# Stepwise replacements in a minibinder against a LytTR family regulator

The target was a LytTR family transcriptional regulator from Anaerosporobacter.

Target sequence: MRVRVHKIDREFEEQVVIECHEVRTEIADIVTYIKSKGNTLPVYEEDKEYKVPVQDIYYLESVDNHVYVYLKKNVYELKMKLYEFEELYGRYEFVRCSKSSIVNLLKIDHLKPALNSRFTARLINGEEVIISRQYASSFRKKIKKAGSAS

Starting binder sequence: MDKRMKKLKSRIEVYMRFLRRLAGDREDRESYARFLKKLERTLKKLEKQVKKKKLKKADRKEYEAFIRKVESFIEEAKAELKQ

Predicted complex (target, then binder):
Amino acid sequence: MRVRVHKIDREFEEQVVIECHEVRTEIADIVTYIKSKGNTLPVYEEDKEYKVPVQDIYYLESVDNHVYVYLKKNVYELKMKLYEFEELYGRYEFVRCSKSSIVNLLKIDHLKPALNSRFTARLINGEEVIISRQYASSFRKKIKKAGSAS
Amino acid sequence: MDKRMKKLKSRIEVYMRFLRRLAGDREDRESYARFLKKLERTLKKLEKQVKKKKLKKADRKEYEAFIRKVESFIEEAKAELKQ
């Protein structure tokens, strides 16, 4: 795929144009990624609100009924349940990997086996997230679909 | 158990885990130092709540043990920051 980037004057609106013969899964994934970059999520540090780009999230974790959002250099709290986040963002890059965790597939470096028919996802920032047995099947389906590039 | 104290304990646990990840990344010493300060501030808030609140003996013992654990972690983290 050939990629071209043109600088334009500030008076013109920026855009992305994808020329393709068919909208294949790979193209659809690129479009989803681009659309997610325009999405921000309100997150919290104590009572202070910040907005973070959704695509910068590595994973989410529920700890003692409080949801935390992990980025590269920061951790924030989310005022939303994991199932609510899953409903809003689960058809994109995010997948439930346990009762308490959602991971961004685009941040996974590799998978490896773990005890008790589980496996771990090693993220590109060096963190590891457990994929529990209950979620392993649906997780594999999501990865297989995302990885079947053609 | 007090909801605020439980939330502070949970946040401290998250910060400690995140600091352990940052400890091995020499390019991210600024984030490490910033989170260490966040951990210290959060621990002080928890200490204040434990001192202020009327707690059952078992709960007070639990929180005091947790505070000592976090203080030890902070000492180790400060030593790593100086290297």

Nothing was measured at the bench: every structure and every effect below came from a model's prediction of the interface.

## Step 1: K9R, F18M, F35Y and K38L

Together, K9R, F18M, F35Y and K38L were predicted to be beneficial, and the variant became the parent. On helix 1, R9 formed a salt bridge with target D64, where K9 had lacked a steady partner, and M18 kept the phenylalanine's packing against target Y70, K73, N74 and V75. On helix 2, Y35 stayed against target N74 and V75 and added a hydrogen bond to the V75 backbone. L38 rested on target E46, giving up the lysine's bonds to target E45 and N74.

Elsewhere, binder S10 and R11 gained contacts with target Y68, while binder K45 lost its bridge to target E46. The new polar contacts may have seated the helices better, but no replacement could be credited alone.

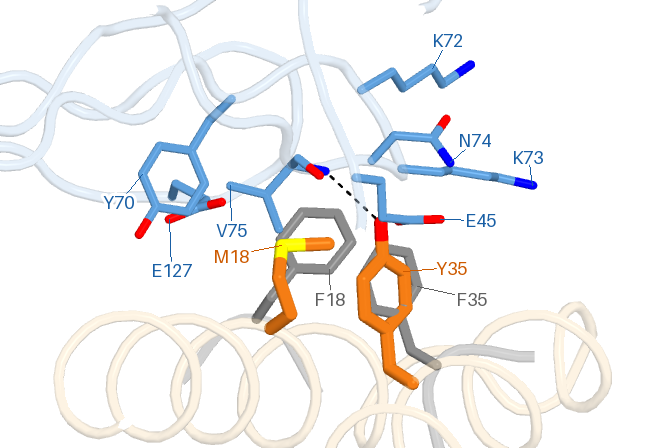
F18M and F35Y near target Y70, K73, N74 and V75, with old side chains in gray, new ones in orange and target residues in blue. Each close-up shows one of several predicted models, with close polar atoms joined by dashes; a bond that most other predictions lack is treated as absent in the text.

## Step 2: S10L, D28W, R34N and R41H

The variant with S10L, D28W, R34N and R41H was a far poorer predicted binder and was dropped. It could not be placed reliably on the target, so only the parent's contacts offered clues. There, S10 lay against target V63 and hydrogen-bonded to target Y68, while loop residue D28 paired with target K73. R34 and R41 on helix 2 bridged to target E45 and E46, respectively. Removing these charges while enlarging the serine probably disturbed too much at once.

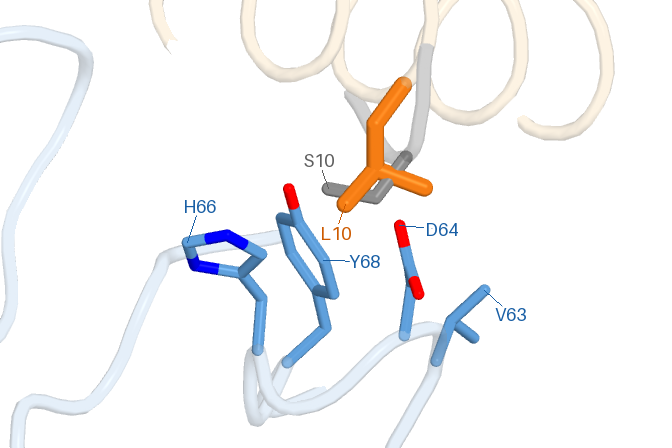
S10L beside target V63, D64, H66 and Y68.

## Step 3: K7E and R41H

K7E with R41H was computed to be unfavorable, so the parent stayed. On helix 1, E7 still touched target H66 but brought a negative charge close to target E77. H41 only grazed target E46, the arginine's salt bridge partner. Binder Y15 and K45 picked up E46, while binder R17 lost its contacts with target Y59 and E127. Both replacements made the binder less positive opposite acidic residues, a plausible cause of the decline.

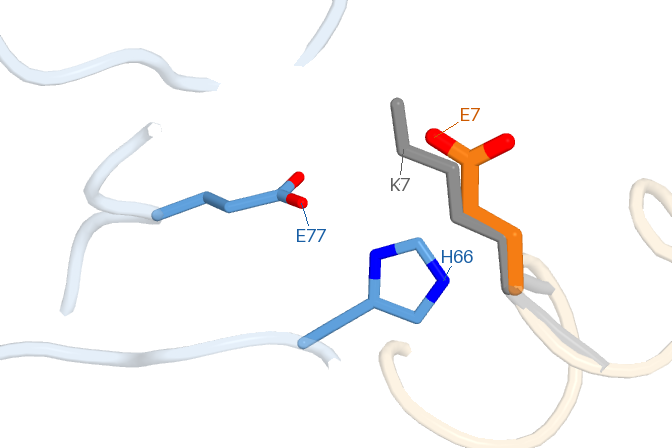
K7E with target H66 and E77.

## Step 4: R34S

On its own, R34S was predicted to be strongly deleterious and was not kept. The arginine had reached from helix 2 to form a salt bridge with target E45, whereas the short, neutral serine made no lasting contact. Binder Y15 also came away from target V75. This suggested that a long, positive side chain at position 34 was an important anchor.

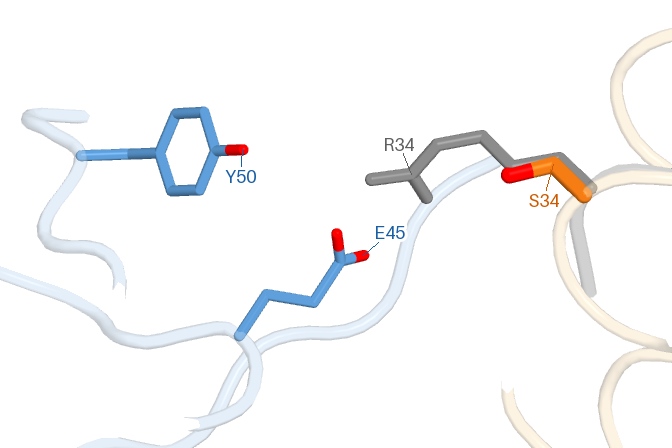
R34S near target E45 and Y50.

## Step 5: E13R and D28E

The pair E13R and D28E was predicted to be neutral, and the parent was retained. On helix 1, R13 turned a like-charge approach to target D64 into a salt bridge and leaned on target V63. In the loop, E28 preserved the aspartate's packing and charge pairing with target K73. The contacts looked improved and did not explain the lack of a gain.

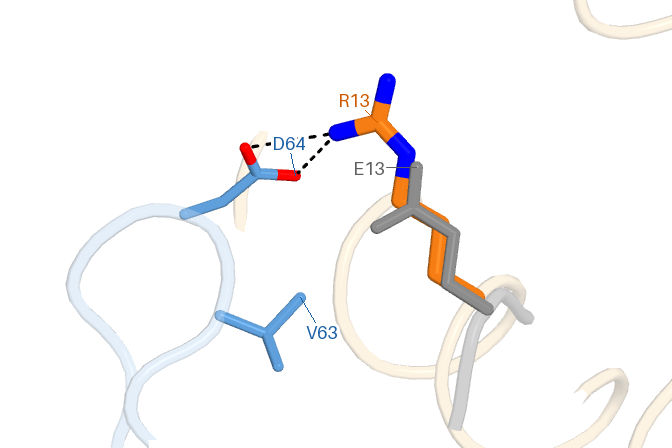
E13R next to target V63 and D64.

## Step 6: R41Y

R41Y gave a poorer predicted binder and was set aside. The salt bridge from helix 2 to target E46 gave way to a glancing contact from the tyrosine. Binder R11 and Y15 formed new polar contacts with E46, apparently without making up the loss. Position 41 therefore seemed to need charge more than bulk.

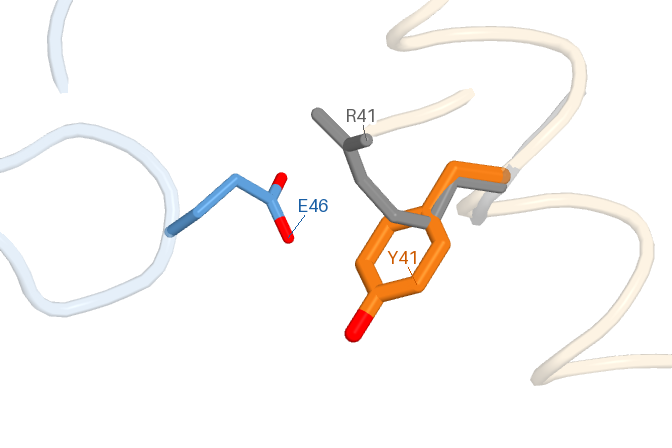
R41Y opposite target E46.

## Step 7: S10F and Y35D

Combining S10F and Y35D was computed to be highly unfavorable, leaving the parent in place. No trustworthy binding arrangement emerged. In the parent, S10 fitted closely against target V63 and Y68, where a phenyl ring might not have had room. An aspartate at position 35 removed the ring that had covered target N74 and V75, and added negative charge toward an acidic surface. Either could have been responsible.

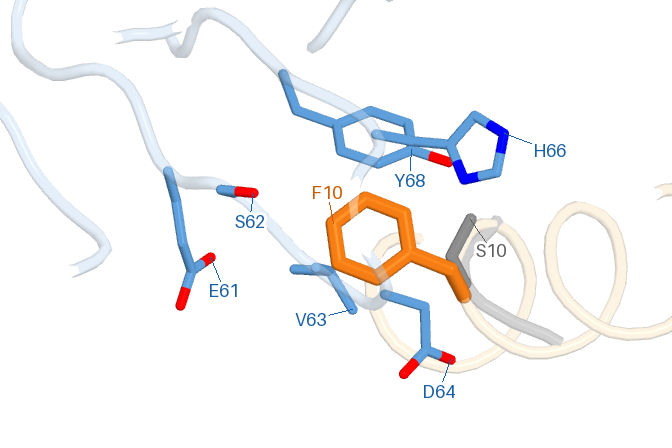
S10F, with the variant laid onto the parent's pose, among target V63, D64, H66 and Y68.

## Step 8: R9P, Y15L, R41H and K45I

A much poorer predicted binder resulted from R9P, Y15L, R41H and K45I, and none was carried forward. P9 lost the bridge to target D64, L15 lost the packing on target V75, and H41 scarcely reached target E46. I45 gave up only a marginal contact with that glutamate. Binder S10 and R11 also lost their hydrogen bonds to target Y68. Proline, which cannot donate a backbone hydrogen bond, may have distorted helix 1, although its effect was not isolated.

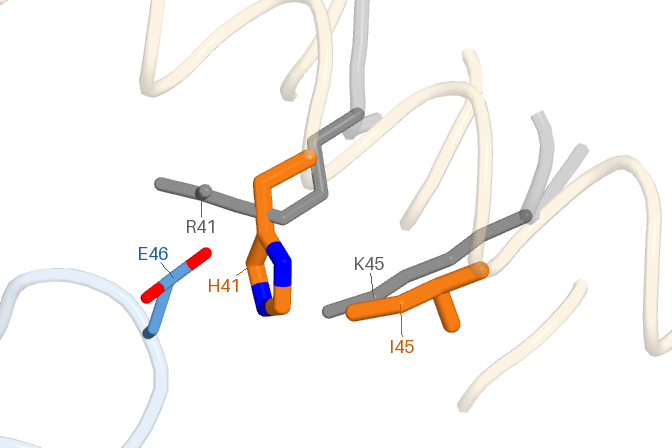
R41H and K45I near target E46.

## Step 9: S10T and Y35F

S10T and Y35F were jointly predicted to be deleterious and were discarded. T10 kept the packing against target V63 and Y68, but its hydrogen bond moved from Y68 to target D64. Binder R9 lost its bridge to D64, and binder R11 its backbone hydrogen bond to Y68. F35 packed as the tyrosine had but lacked the hydroxyl for bonding to the target V75 backbone. Precise hydrogen bonding seemed to matter at one or both sites.

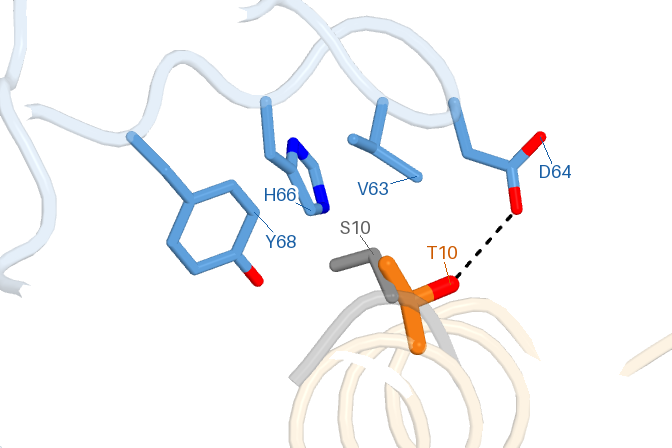
S10T with target V63, D64, H66 and Y68.

## Step 10: R11K and R26K

R11K with R26K made little computed difference, so the parent stood. K11 on helix 1 remained against target Y68 but lost the backbone hydrogen bond to it, along with the arginine's bridges to target D47 and E77. Loop position 26 had no stable target contact either way. A new bridge from binder K45 to target E46 may have compensated, but the contacts did not clearly account for this tolerance.

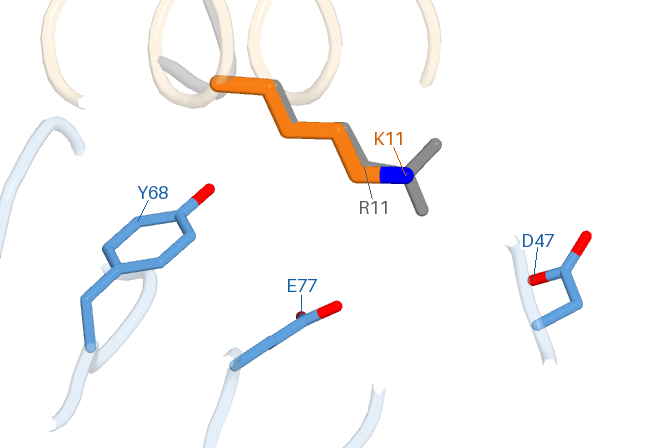
R11K near target D47, Y68 and E77.

## Step 11: R17Y

The single replacement R17Y was computed to be strongly unfavorable and was rejected. From helix 1, the arginine had lain against target Y59 and Y70 and formed salt bridges with target E61 and E127. The tyrosine still touched Y70 and hydrogen-bonded to Y59 and E127, but it could not pair charges. Neutral hydrogen bonds appeared to be a poor substitute for a cation here.

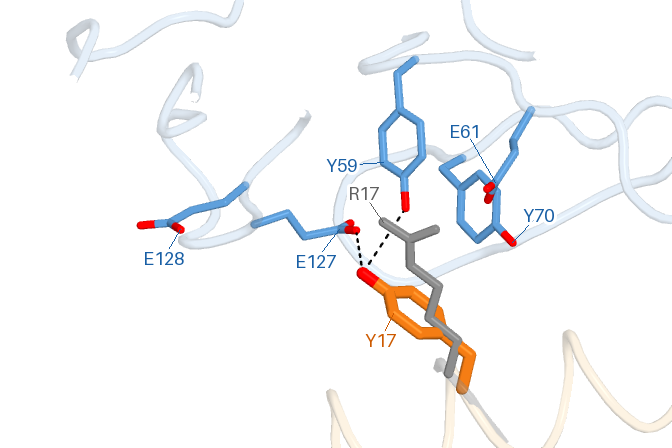
R17Y among target Y59, E61, Y70 and E127.

## Step 12: K6I, R11I, R21E and R41A

With K6I, R11I, R21E and R41A, the design was a far poorer predicted binder, and the parent was kept. The modelled complex was too uncertain to read. In the parent, K6 had only brushed target D64, but R11 had paired with target D47 and E77, R21 with target E127, and R41 with target E46. Every replacement removed a positive charge, and R21E put an acid where E127 had found its partner. Lost charge complementarity was the likely cause.

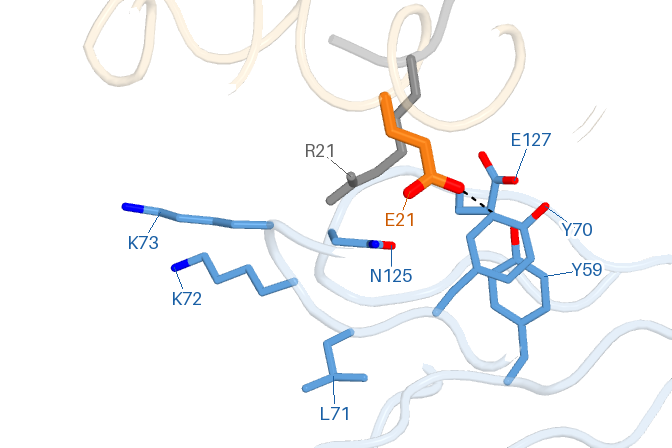
R21E beside target K72, N125 and E127.

## Step 13: R34K and L38A

R34K plus L38A was predicted to be deleterious and was not adopted. Both sat on helix 2. K34 maintained the salt bridge with target E45, whereas A38 hardly reached target E46, against which the leucine had packed. The contacts pointed to the smaller side chain at position 38, although this step alone could not separate the two.

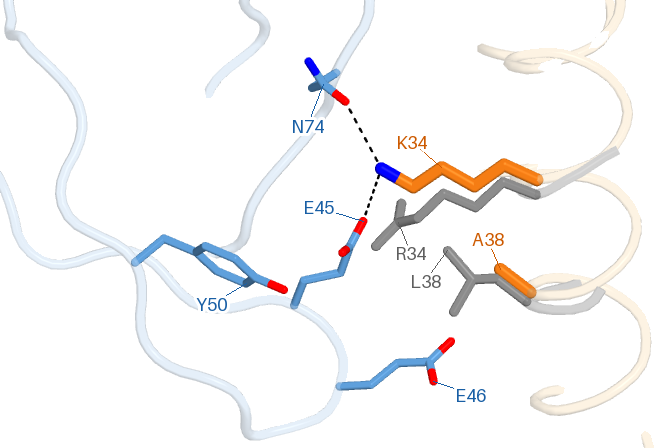
R34K and L38A near target E45, E46, Y50 and N74.

## Step 14: K7R

K7R was predicted to be neutral, and the parent kept its lysine. The arginine stayed against target H66 and gained a salt bridge with target E77, but it also approached the positive target K79. Farther along helix 1, binder R17 lost its bridge to target E127. These gains and losses may have cancelled.

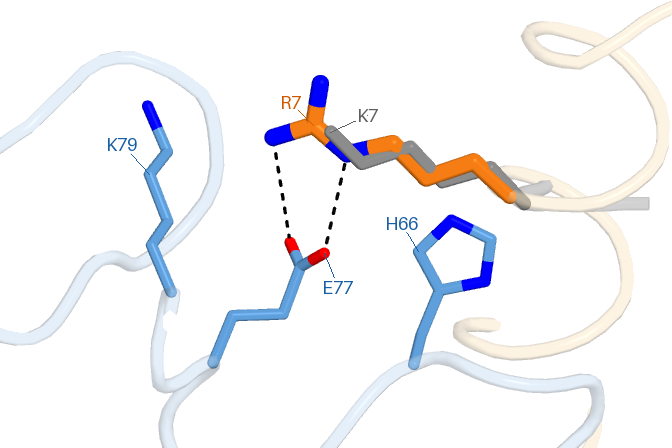
K7R with target H66, E77 and K79.

## Step 15: R17K

R17K produced a better predicted binder, which became the parent. The lysine retained the salt bridge with target E61, the hydrogen bond to target Y59 and the packing on target Y70. It gave up the bridge to target E127 and the packing on Y59, while binder E13 and V14 settled against target V63. The slimmer cation may have let helix 1 sit more snugly. Taken with R17Y, this suggested that the E61 pairing mattered and that position 17 could do without E127.

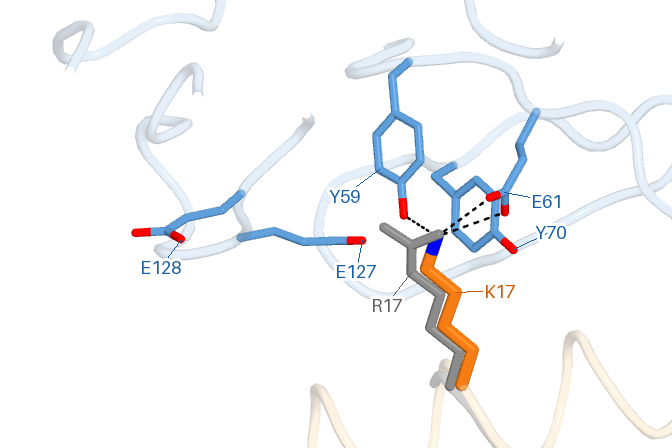
R17K among target Y59, E61, Y70 and E127.

## Step 16: R34K and K69A

The computed effect of R34K with K69A was neutral, and neither was carried forward. K34 again paired with target E45, and binder position 69 on helix 3 made no steady contact before or after. A bridge from binder D25 to target K73 disappeared without evident cost. Lysine thus seemed adequate at position 34, making L38A the likelier cause of the decline in step 13, although the parents differed.

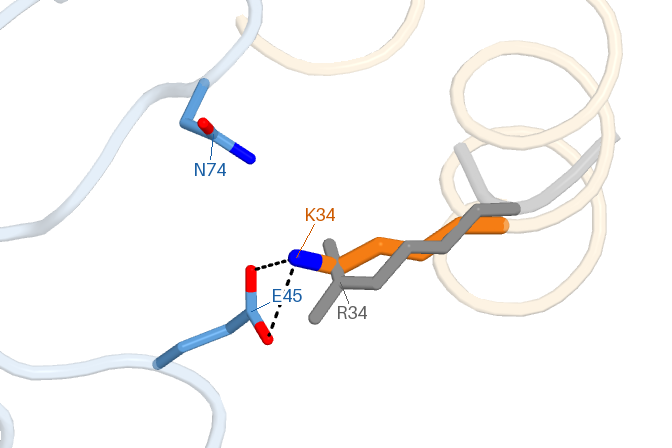
R34K beside target E45 and N74.

## Step 17: L22F and D28N

L22F and D28N together were computed to be favorable, and this variant took over as parent. L22 on helix 1 had made no consistent contact, but F22 reached target K73. In the loop, N28 hydrogen-bonded to the same lysine in place of the aspartate's salt bridge and packing. Binder M18 and D25 both let go of K73. An aromatic ring against the lysine's hydrocarbon stem, with an amide nearby, may have suited it better than the charge pairs had, but neither replacement was tried alone.

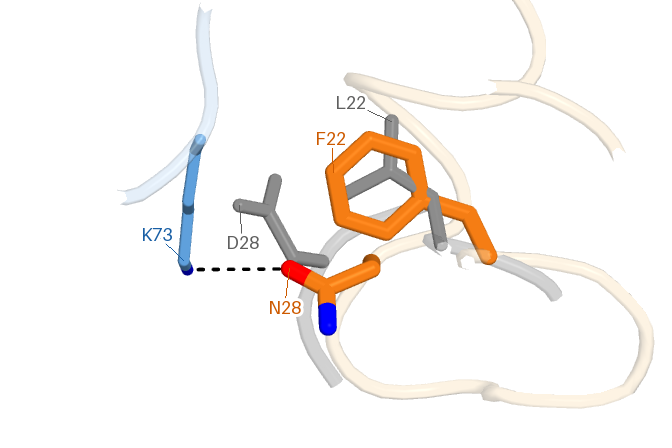
D28N and L22F around target K73.

## Step 18: K7L, R11K, V14A and Y35N

The set K7L, R11K, V14A and Y35N was predicted to be strongly deleterious, so the parent remained. L7 and K11 no longer bridged to target E77, and K11 also lost target D47. V14 had nestled among target V63, Y68, Y70 and V75, whereas A14 touched only Y68. N35 left target V75 and hydrogen-bonded to the target K73 backbone instead. Since R11K had been tolerated in step 10, the lost central packing was a plausible cause, though the charge losses could have contributed.

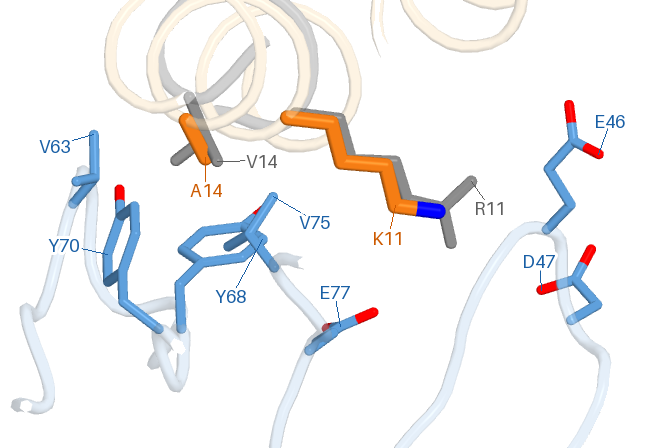
R11K and V14A near target D47, V63, Y68, Y70, V75 and E77.

## The resulting design

The best design came from step 17 and was a far better predicted binder than the start, with a confidently modelled interface. It carried K9R, R17K, F18M, L22F, D28N, F35Y and K38L.

Final binder sequence: MDKRMKKLRSRIEVYMKMLRRFAGDRENRESYARYLKLLERTLKKLEKQVKKKKLKKADRKEYEAFIRKVESFIEEAKAELKQ

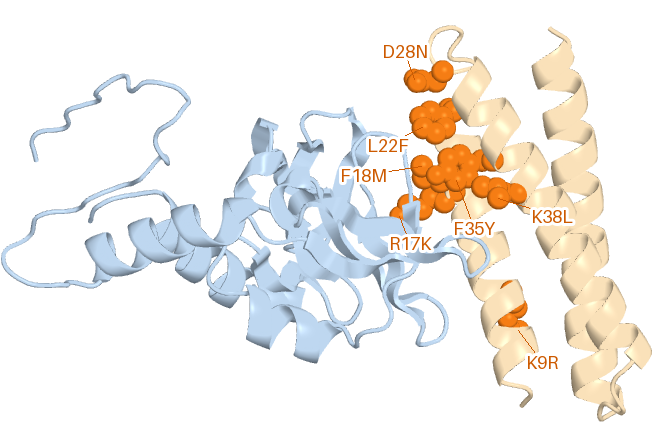
The whole final complex, with the target in pale blue, the binder in pale orange and the side chains that differ from the start as orange spheres.

## What the predictions favored for this target

The predictions favored positive side chains facing the target's acidic residues. Single replacements gave the clearest evidence at binder positions 17, 34 and 41, opposite target E61, E45 and E46, respectively. Lysine was preferred at 17, either arginine or lysine appeared to serve at 34, and every variant that replaced arginine at 41 fared worse. Binder K7, R9, R11 and R21 supplied further salt bridges, though an extra one at position 13 brought no evident gain.

These charges surrounded a packed center on target V63, Y68, Y70 and V75. There the favored designs had a small hydrogen-bonding serine at binder position 10, valine at 14, tyrosine at 15, methionine at 18, and a tyrosine at 35 bonding to the target backbone. At the edges, they had leucine at 38 against target E45 and E46, and phenylalanine at 22 with asparagine at 28 around target K73. These preferences were less certain because they came from combined replacements.

The predictions argued against neutral residues at 17, 34 and 41. With the same caution about combinations, they also disfavored acids at 7 or 21, proline within helix 1, larger side chains at 10, smaller ones at 14 or 38, and loss of the tyrosine at 35.